Mutating a minibinder against a YceI family protein

Target, a YceI family protein from Propionibacteriales: MTTGSASPIDVPAAGRYRIDPQQSTVSYSGRHMFGLGVVHATFMISSGELFVADPPTASTATVVIAADSFASGNARRDKDVSAASLLDVATYPTITFASDGLRPDGERWVLSGTVTAHGTTVPVEVMIDRVMQEGDGIRLHARAEHLDRYDFGISKSKGMVGRYLDLDFDIFARPV

Starting minibinder, 71 residues: MTDEEFKEGAEIVLKKINGETKEFGPTDEELKALVYFALDFLDKNPDLNDDEAKKLRKKLEKQAKKYEKEQ

Backbone model:
Amino acid sequence: MTTGSASPIDVPAAGRYRIDPQQSTVSYSGRHMFGLGVVHATFMISSGELFVADPPTASTATVVIAADSFASGNARRDKDVSAASLLDVATYPTITFASDGLRPDGERWVLSGTVTAHGTTVPVEVMIDRVMQEGDGIRLHARAEHLDRYDFGISKSKGMVGRYLDLDFDIFARPV
Amino acid sequence: MTDEEFKEGAEIVLKKINGETKEFGPTDEELKALVYFALDFLDKNPDLNDDEAKKLRKKLEKQAKKYEKEQ
Repeated sequence: MTTGSASPIDVPAAGRYRIDPQQSTVSYSGRHMFGLGVVHATFMISSGELFVADPPTASTATVVIAADSFASGNARRDKDVSAASLLDVATYPTITFASDGLRPDGERWVLSGTVTAHGTTVPVEVMIDRVMQEGDGIRLHARAEHLDRYDFGISKSKGMVGRYLDLDFDIFARPV
Repeated sequence: MTDEEFKEGAEIVLKKINGETKEFGPTDEELKALVYFALDFLDKNPDLNDDEAKKLRKKLEKQAKKYEKEQ
């Protein structure tokens, strides 16, 4: 227990906070090639807002992600991911999240809500495992694990692009 | 991995090997490894033996024989 004495979640001052896209990262990981390899990539946040409520369980979040921002370090992969057979960013330029509940779960909080991608809205749970004050703002870490791309109708390239993926969120938000 | 996922993946491997697609995909070294992986998968899943699976096995075996001759 060398580092475990401090709470991982410091409830911030109630109020509205705007996500700073330049200081926030959405990280993707998914398996490929019959699961033998892993692809790591990032998405860019376009905008987002946090409302910290009293009680904290009434808090809300919205996030807009640029669908064409998938960046894996390989331009050919990124182009294929954005194309009509997968994300179809020409038709669906954004991926959006809107929360509908927040509850504690041990040392973590679970943020429930929906993700809209590829024209389909799917309920998801996002696990918030760290929240800290950073100046007047909030630094937040969260994960959405085992998301099923088939639920969004993104089902081409089976076997080569894995069905399940994980998203990791490192979010900075400033008081409004 | 479902039968459909395996079959679609194996077809993509074979199409890439044969130059039938320009889409991003495995390297030549990775394609070789995937041919052997796919054959092993079929060996370990004998109930996957419909006509499509049999055709895939034949193509994969032919490709494996080519790799063995190149060694």

The site on the target comprised a hydrophobic patch (Met33, Phe34, Leu36), a loop from Ser155 to Val161, and a polar group (Asn74, Arg76, Arg77, Asp80). The binder laid its first helix along the loop and its second against the patch, while the segment connecting them reached the polar group.

All structures and effects described here were computed, and none was measured experimentally. Each mutant was made from, and compared with, the best binder so far, called the baseline.

1. P26L replaced a proline in the binder's connecting loop that rested against target Met33. Predicted binding was reduced. The mutant could not be placed reliably on the target, so no new contacts were available to explain the loss.

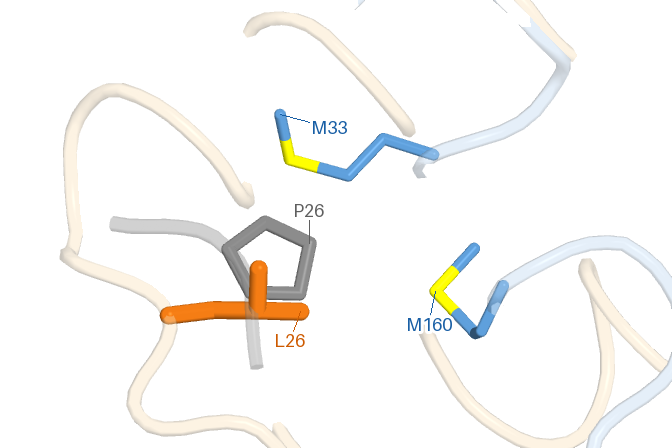
P26L beside target Met33 and Met160, with the old side chain in gray, the new one in orange and target residues in blue. Dashes in these pictures mark polar contacts in a single prediction; the description keeps to bonds found in a majority of the models.

2. I12K changed a first-helix isoleucine that lay against target Ser157 and Met160. This sharply reduced predicted binding and left no well-defined complex. A branched hydrocarbon suits a methionine neighbor, and lysine probably brought a charge to a spot where it was hard to keep solvated.

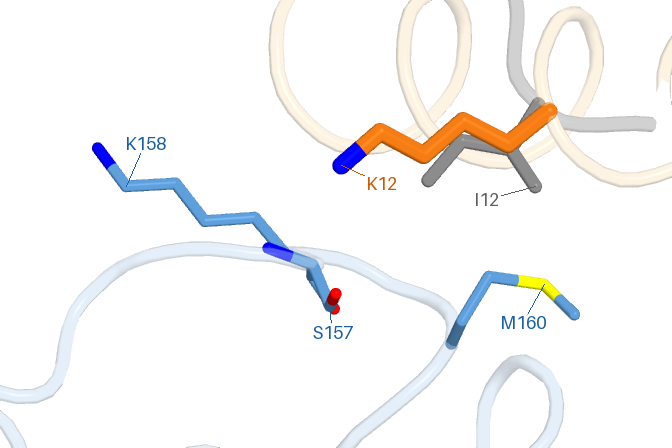
I12K with target Ser157, Lys158 and Met160.

3. F37Y added a hydroxyl to a second-helix ring that contacted target Phe34 and Leu36. The result was reduced predicted binding. Tyrosine kept both partners, so the contacts did not account for the difference, although a polar group may have been unwelcome on this hydrophobic patch.

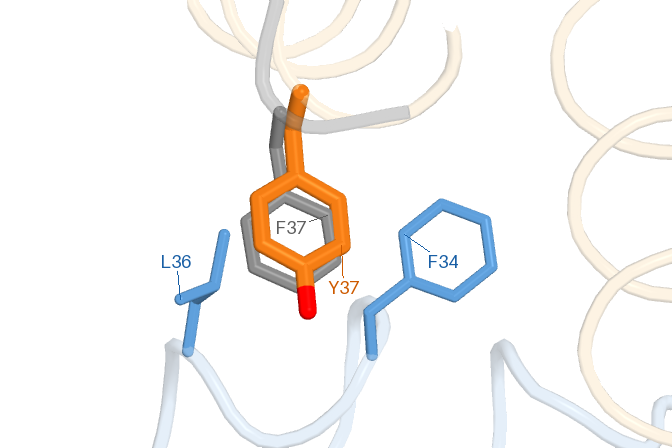
F37Y beside target Phe34 and Leu36.

4. A33I enlarged a second-helix alanine that had no consistent contact with the target. Predicted binding improved, and this mutant became the baseline. The binder's new Ile33 just grazed target Leu36. It may have extended the hydrophobic face of the helix, though so light a contact was thin evidence for a mechanism.

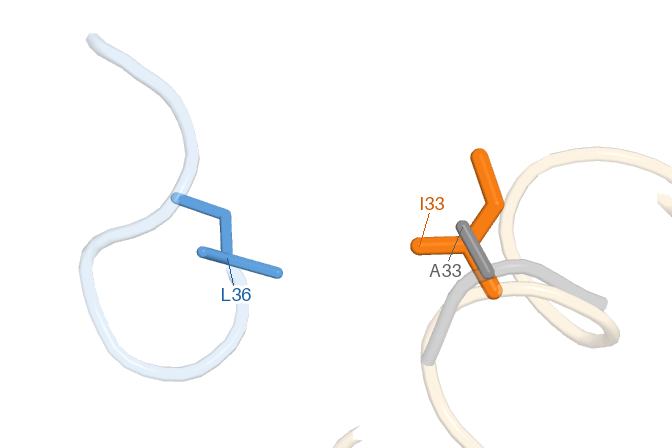
A33I and target Leu36.

5. E5K/G9T altered the first helix, where Glu5 hydrogen-bonded to target Tyr150 and leaned on both it and Lys158, and Gly9 shared a backbone hydrogen bond with that lysine. Predicted binding was greatly reduced, and the binder's position became uncertain. Either a positive charge beside target Lys158 or a branched side chain where the backbones met could have been responsible.

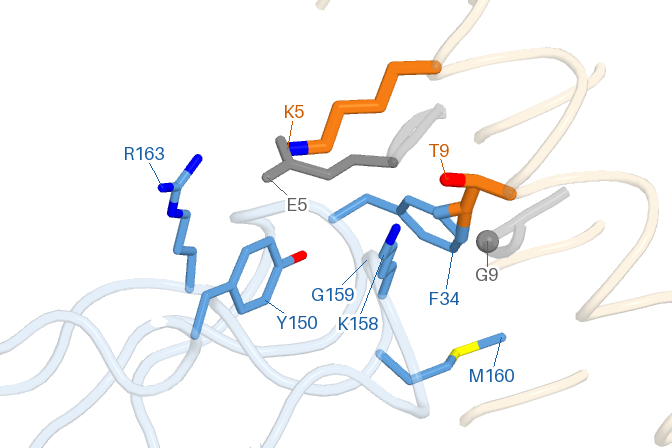
E5K/G9T among target Phe34, Tyr150, Lys158, Gly159, Met160 and Arg163.

6. K22R/E23L changed neighbors in the binder's loop. Lys22 hydrogen-bonded through its backbone to target Arg76, and Glu23 brushed target Arg76 and Asp80. Together the mutations reduced predicted binding. Arg22 kept the backbone bond and Leu23 the same faint contacts, leaving no clear cause, though leucine was perhaps a poor match for such charged surroundings.

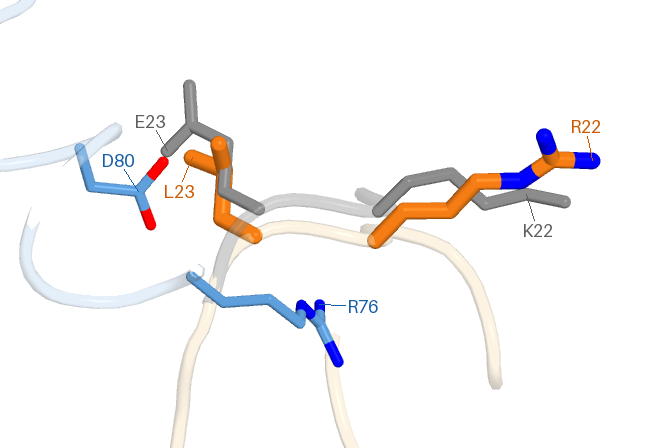
K22R/E23L near target Arg76 and Asp80.

7. E4D/F24E shortened Glu4, which formed a salt bridge with target Lys158, and replaced Phe24, which lay against target Asn74, Arg76, Arg77 and Asp80 and made a backbone hydrogen bond to the last. A large reduction in predicted binding followed, with no dependable binding mode. Losing the broad aromatic surface was a plausible cause, but the shorter acid at position 4 may also have weakened the salt bridge.

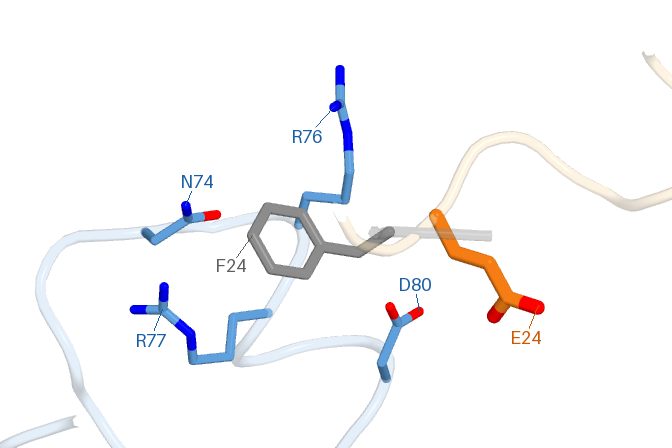
F24E with target Asn74, Arg76, Arg77 and Asp80.

8. K7Y/P26L combined a mutation at first-helix Lys7, which had no persistent target contact, with replacement of Pro26, by now touching target Met33 and Met160. Predicted binding was greatly improved, and both mutations joined A33I in the baseline. Leu26 lay against the same methionines, while Tyr7 made no lasting contact. Elsewhere, binder Phe24 left target Asn74 and reached Val81 and Leu86, and binder Glu23 gained a salt bridge to target Arg76. Binder Glu5 lost its hydrogen bond to target Tyr150, and binder Val13 its contact with target Met160. The loop seemed to have settled with its aromatic ring in more hydrophobic surroundings. Since P26L alone had reduced predicted binding in the starting design, any benefit from leucine presumably depended on Tyr7, Ile33 or both, and neither new mutation could be credited separately.

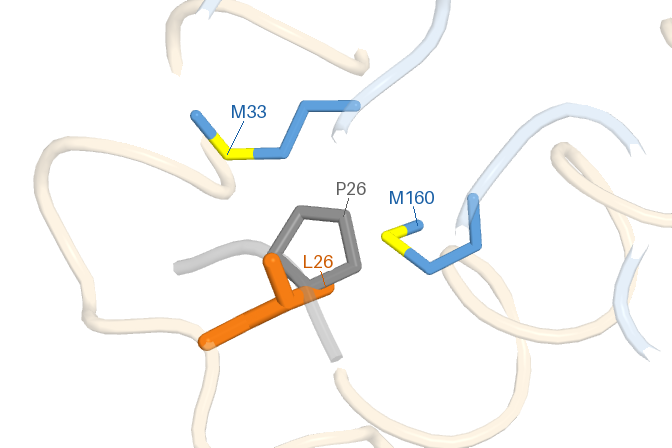
P26L with target Met33 and Met160.

9. L26N put an amide of similar size in place of the leucine contacting target Met33 and Met160. Predicted binding was strongly reduced. Asn26 only skimmed the methionines, binder Glu23 lost its salt bridge, and binder Phe24 lost target Val81 and Met160. A restored bond from binder Glu5 to target Tyr150 and a contact from binder Leu34 to target Met160 did not compensate. A nonpolar residue at position 26 apparently helped seat the whole loop.

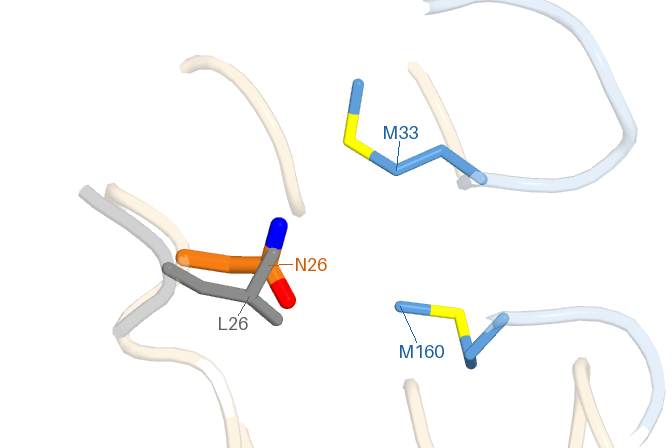
L26N beside target Met33 and Met160.

10. G9L added a bulky side chain where the binder's backbone hydrogen-bonded to that of target Lys158. It reduced predicted binding severely, and no convincing complex emerged. Glycine probably allowed the two backbones a closeness that leucine prevented, which would also fit the earlier mutant containing threonine here.

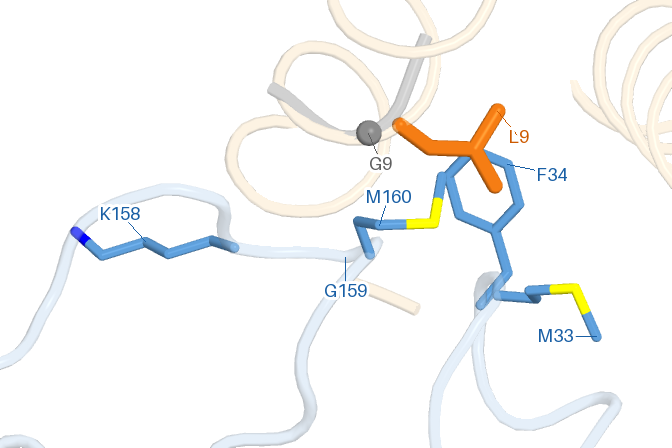
G9L laid onto the baseline pose, with target Met33, Phe34, Lys158, Gly159 and Met160.

11. K22D reversed the charge of a loop lysine that now made only glancing contact with target Asp80. The reduction in predicted binding was large. Asp22 formed a backbone hydrogen bond to target Arg76, but binder Glu23 lost its salt bridge to that arginine and binder Phe24 lost target Val81. Repulsion from target Asp80 may have displaced the loop.

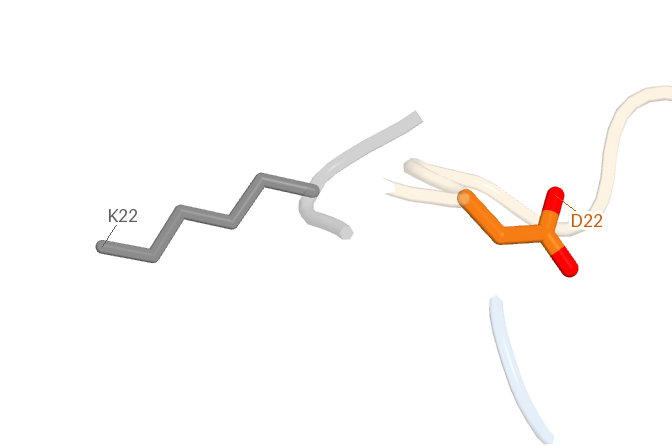
K22D, with the baseline binder laid onto the mutant's pose and no target residue near enough to draw.

12. E5P/E8V removed two first-helix glutamates that rested on target Lys158, of which Glu8 also hydrogen-bonded to the target backbone at Ser157 and Lys158. Predicted binding was heavily reduced, and the arrangement of the complex was unresolved. Proline can distort a helix and valine's side chain cannot accept hydrogen bonds, so either might have loosened the hold on the target loop.

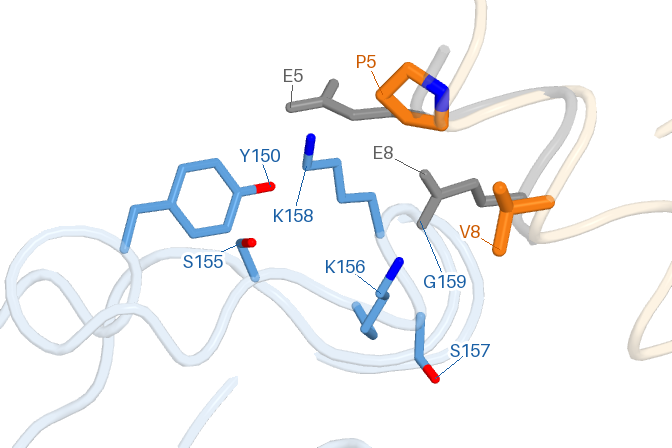
E5P/E8V laid onto the baseline pose, with target Tyr150 and Ser155 through Gly159.

13. E5D/K22R preserved both charges, at Glu5 against target Lys158 and at Lys22 on the fringe of target Asp80. Predicted binding was markedly reduced, with no trustworthy placement of the binder. Side-chain length or shape seemed to matter beyond charge. Both mutants containing Arg22 had fared poorly, but neither tested it alone.

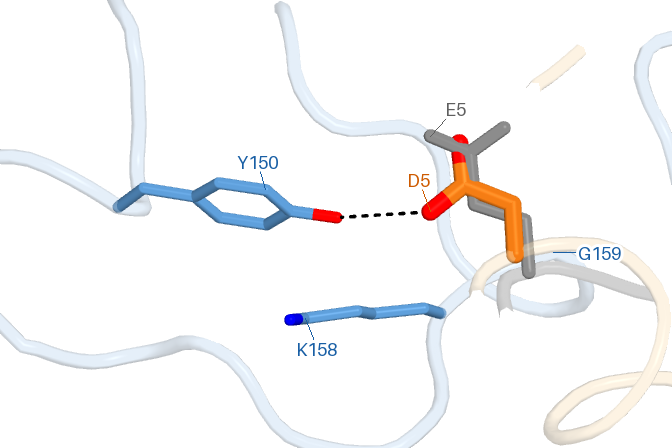
E5D with target Tyr150, Lys158 and Gly159.

14. E4M/E8W exchanged two acids for large hydrophobic residues. Glu4 had supplied the salt bridge to target Lys158, and Glu8 the hydrogen bonds to the backbone of target Ser157 and Lys158. The pair greatly reduced predicted binding and gave no reliable model of the complex. Neither replacement could reproduce a carboxylate's interactions, and tryptophan may also have crowded the target loop.

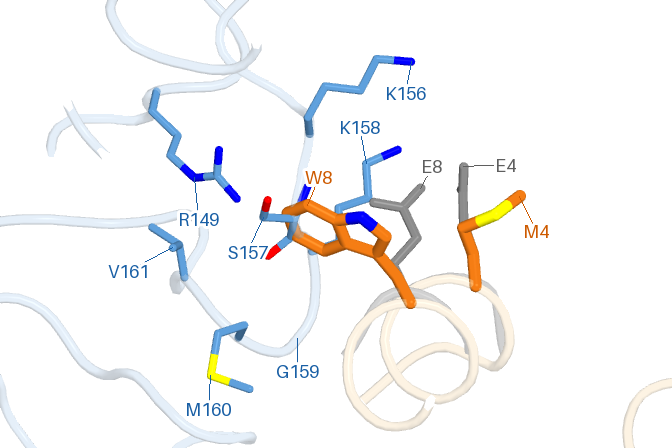
E4M/E8W laid onto the baseline pose, with target Arg149 and Lys156 through Val161.

15. E8D/L34M shortened the glutamate bonded to the backbone of target Ser157 and Lys158, and replaced a second-helix leucine lying against target Met33 and Phe34. Predicted binding was reduced. Asp8 bonded instead to the backbone of target Lys158 and Gly159, while binder Met34 kept its partners and added target Met160. Binder Lys22 met target Arg76, but the binder lost the Gly9 backbone bond, the Glu23 salt bridge and the contact of Ile12 with target Ser157. The shorter acid may have pulled the helix out of register, though the methionine's share could not be separated.

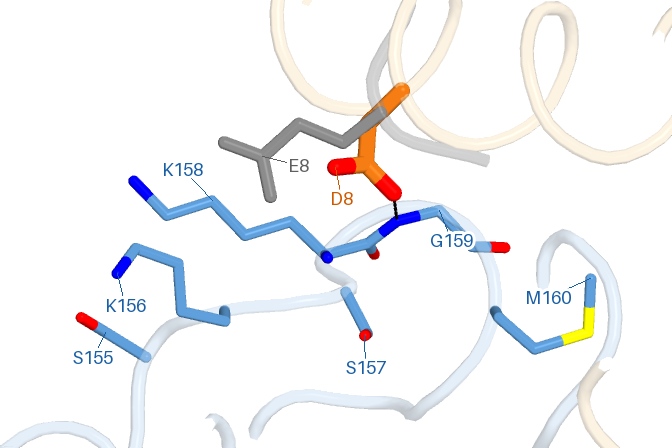
E8D alongside target Ser155 through Met160.

16. G9Y/G25T replaced two glycines that made backbone hydrogen bonds, Gly9 in the first helix to target Lys158 and Gly25 in the loop to target Asn74. Predicted binding was sharply reduced, and no clear binding mode remained. As with threonine and leucine, there was probably no room for tyrosine at position 9, so the effect of Thr25 remained unknown.

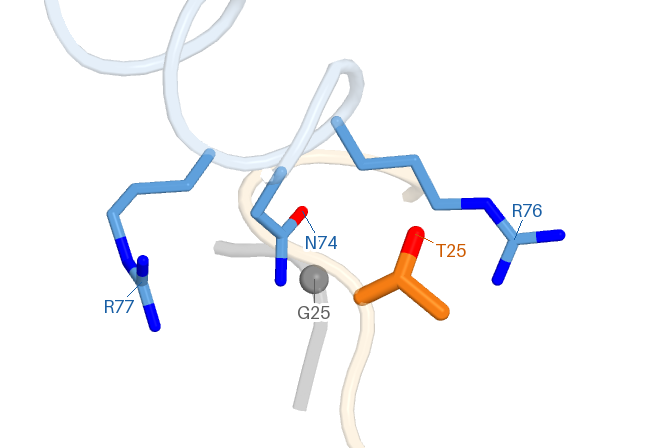
G25T laid onto the baseline pose, with target Asn74, Arg76 and Arg77.

17. F37N swapped the second-helix ring contacting target Phe34 and Leu36 for a small amide. This greatly reduced predicted binding, and the binder could not be positioned with confidence. Together with the milder loss from tyrosine, the result suggested that the patch preferred a large, wholly nonpolar partner.

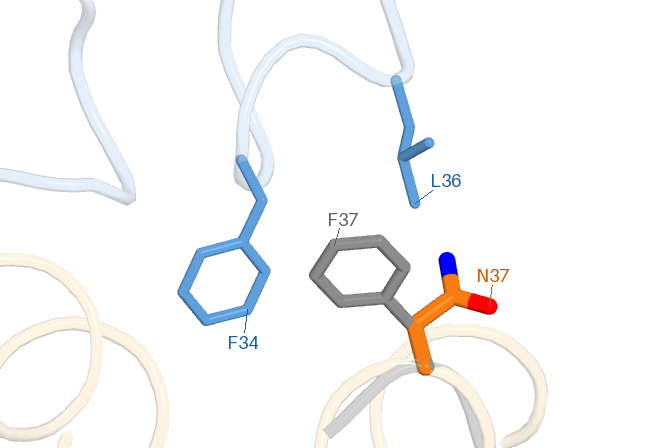
F37N laid onto the baseline pose, with target Phe34 and Leu36.

The best design was mutant 8, which carried K7Y/P26L/A33I and had a confidently modelled interface and greatly improved predicted binding over the start: MTDEEFYEGAEIVLKKINGETKEFGLTDEELKILVYFALDFLDKNPDLNDDEAKKLRKKLEKQAKKYEKEQ

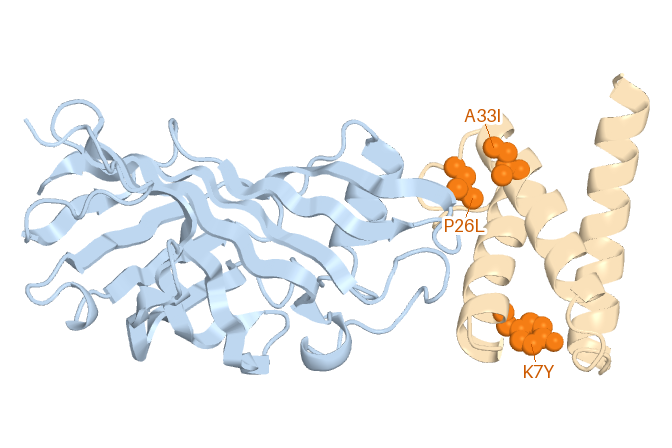
The final complex, with the target in pale blue, the binder in pale orange and side chains that differ from the start as orange spheres.

Along the target loop around Lys158, the predictions favored a close-fitting binder helix with Gly9 where the backbones met, a full-length Glu8 to hydrogen-bond to the target backbone, and hydrophobic Ile12 against target Met160. Binder Glu4 and Glu5 also contacted the lysine, although all three glutamates were only ever changed in double mutants. At the target's Met33, Phe34 and Leu36, the preferred partner was a nonpolar binder face of Ile33, Leu34 and Phe37.

In the binder's loop, the predictions favored aromatic Phe24 reaching target Val81 and Leu86, acidic Glu23 paired with target Arg76, and Leu26 against the two target methionines, the last only in the company of binder Tyr7 and Ile33. They argued against bulk at binder position 9, a charge at 12, an acid at 22, polar side chains at 26 or 37, and shortening or removing the glutamates that faced target Lys158.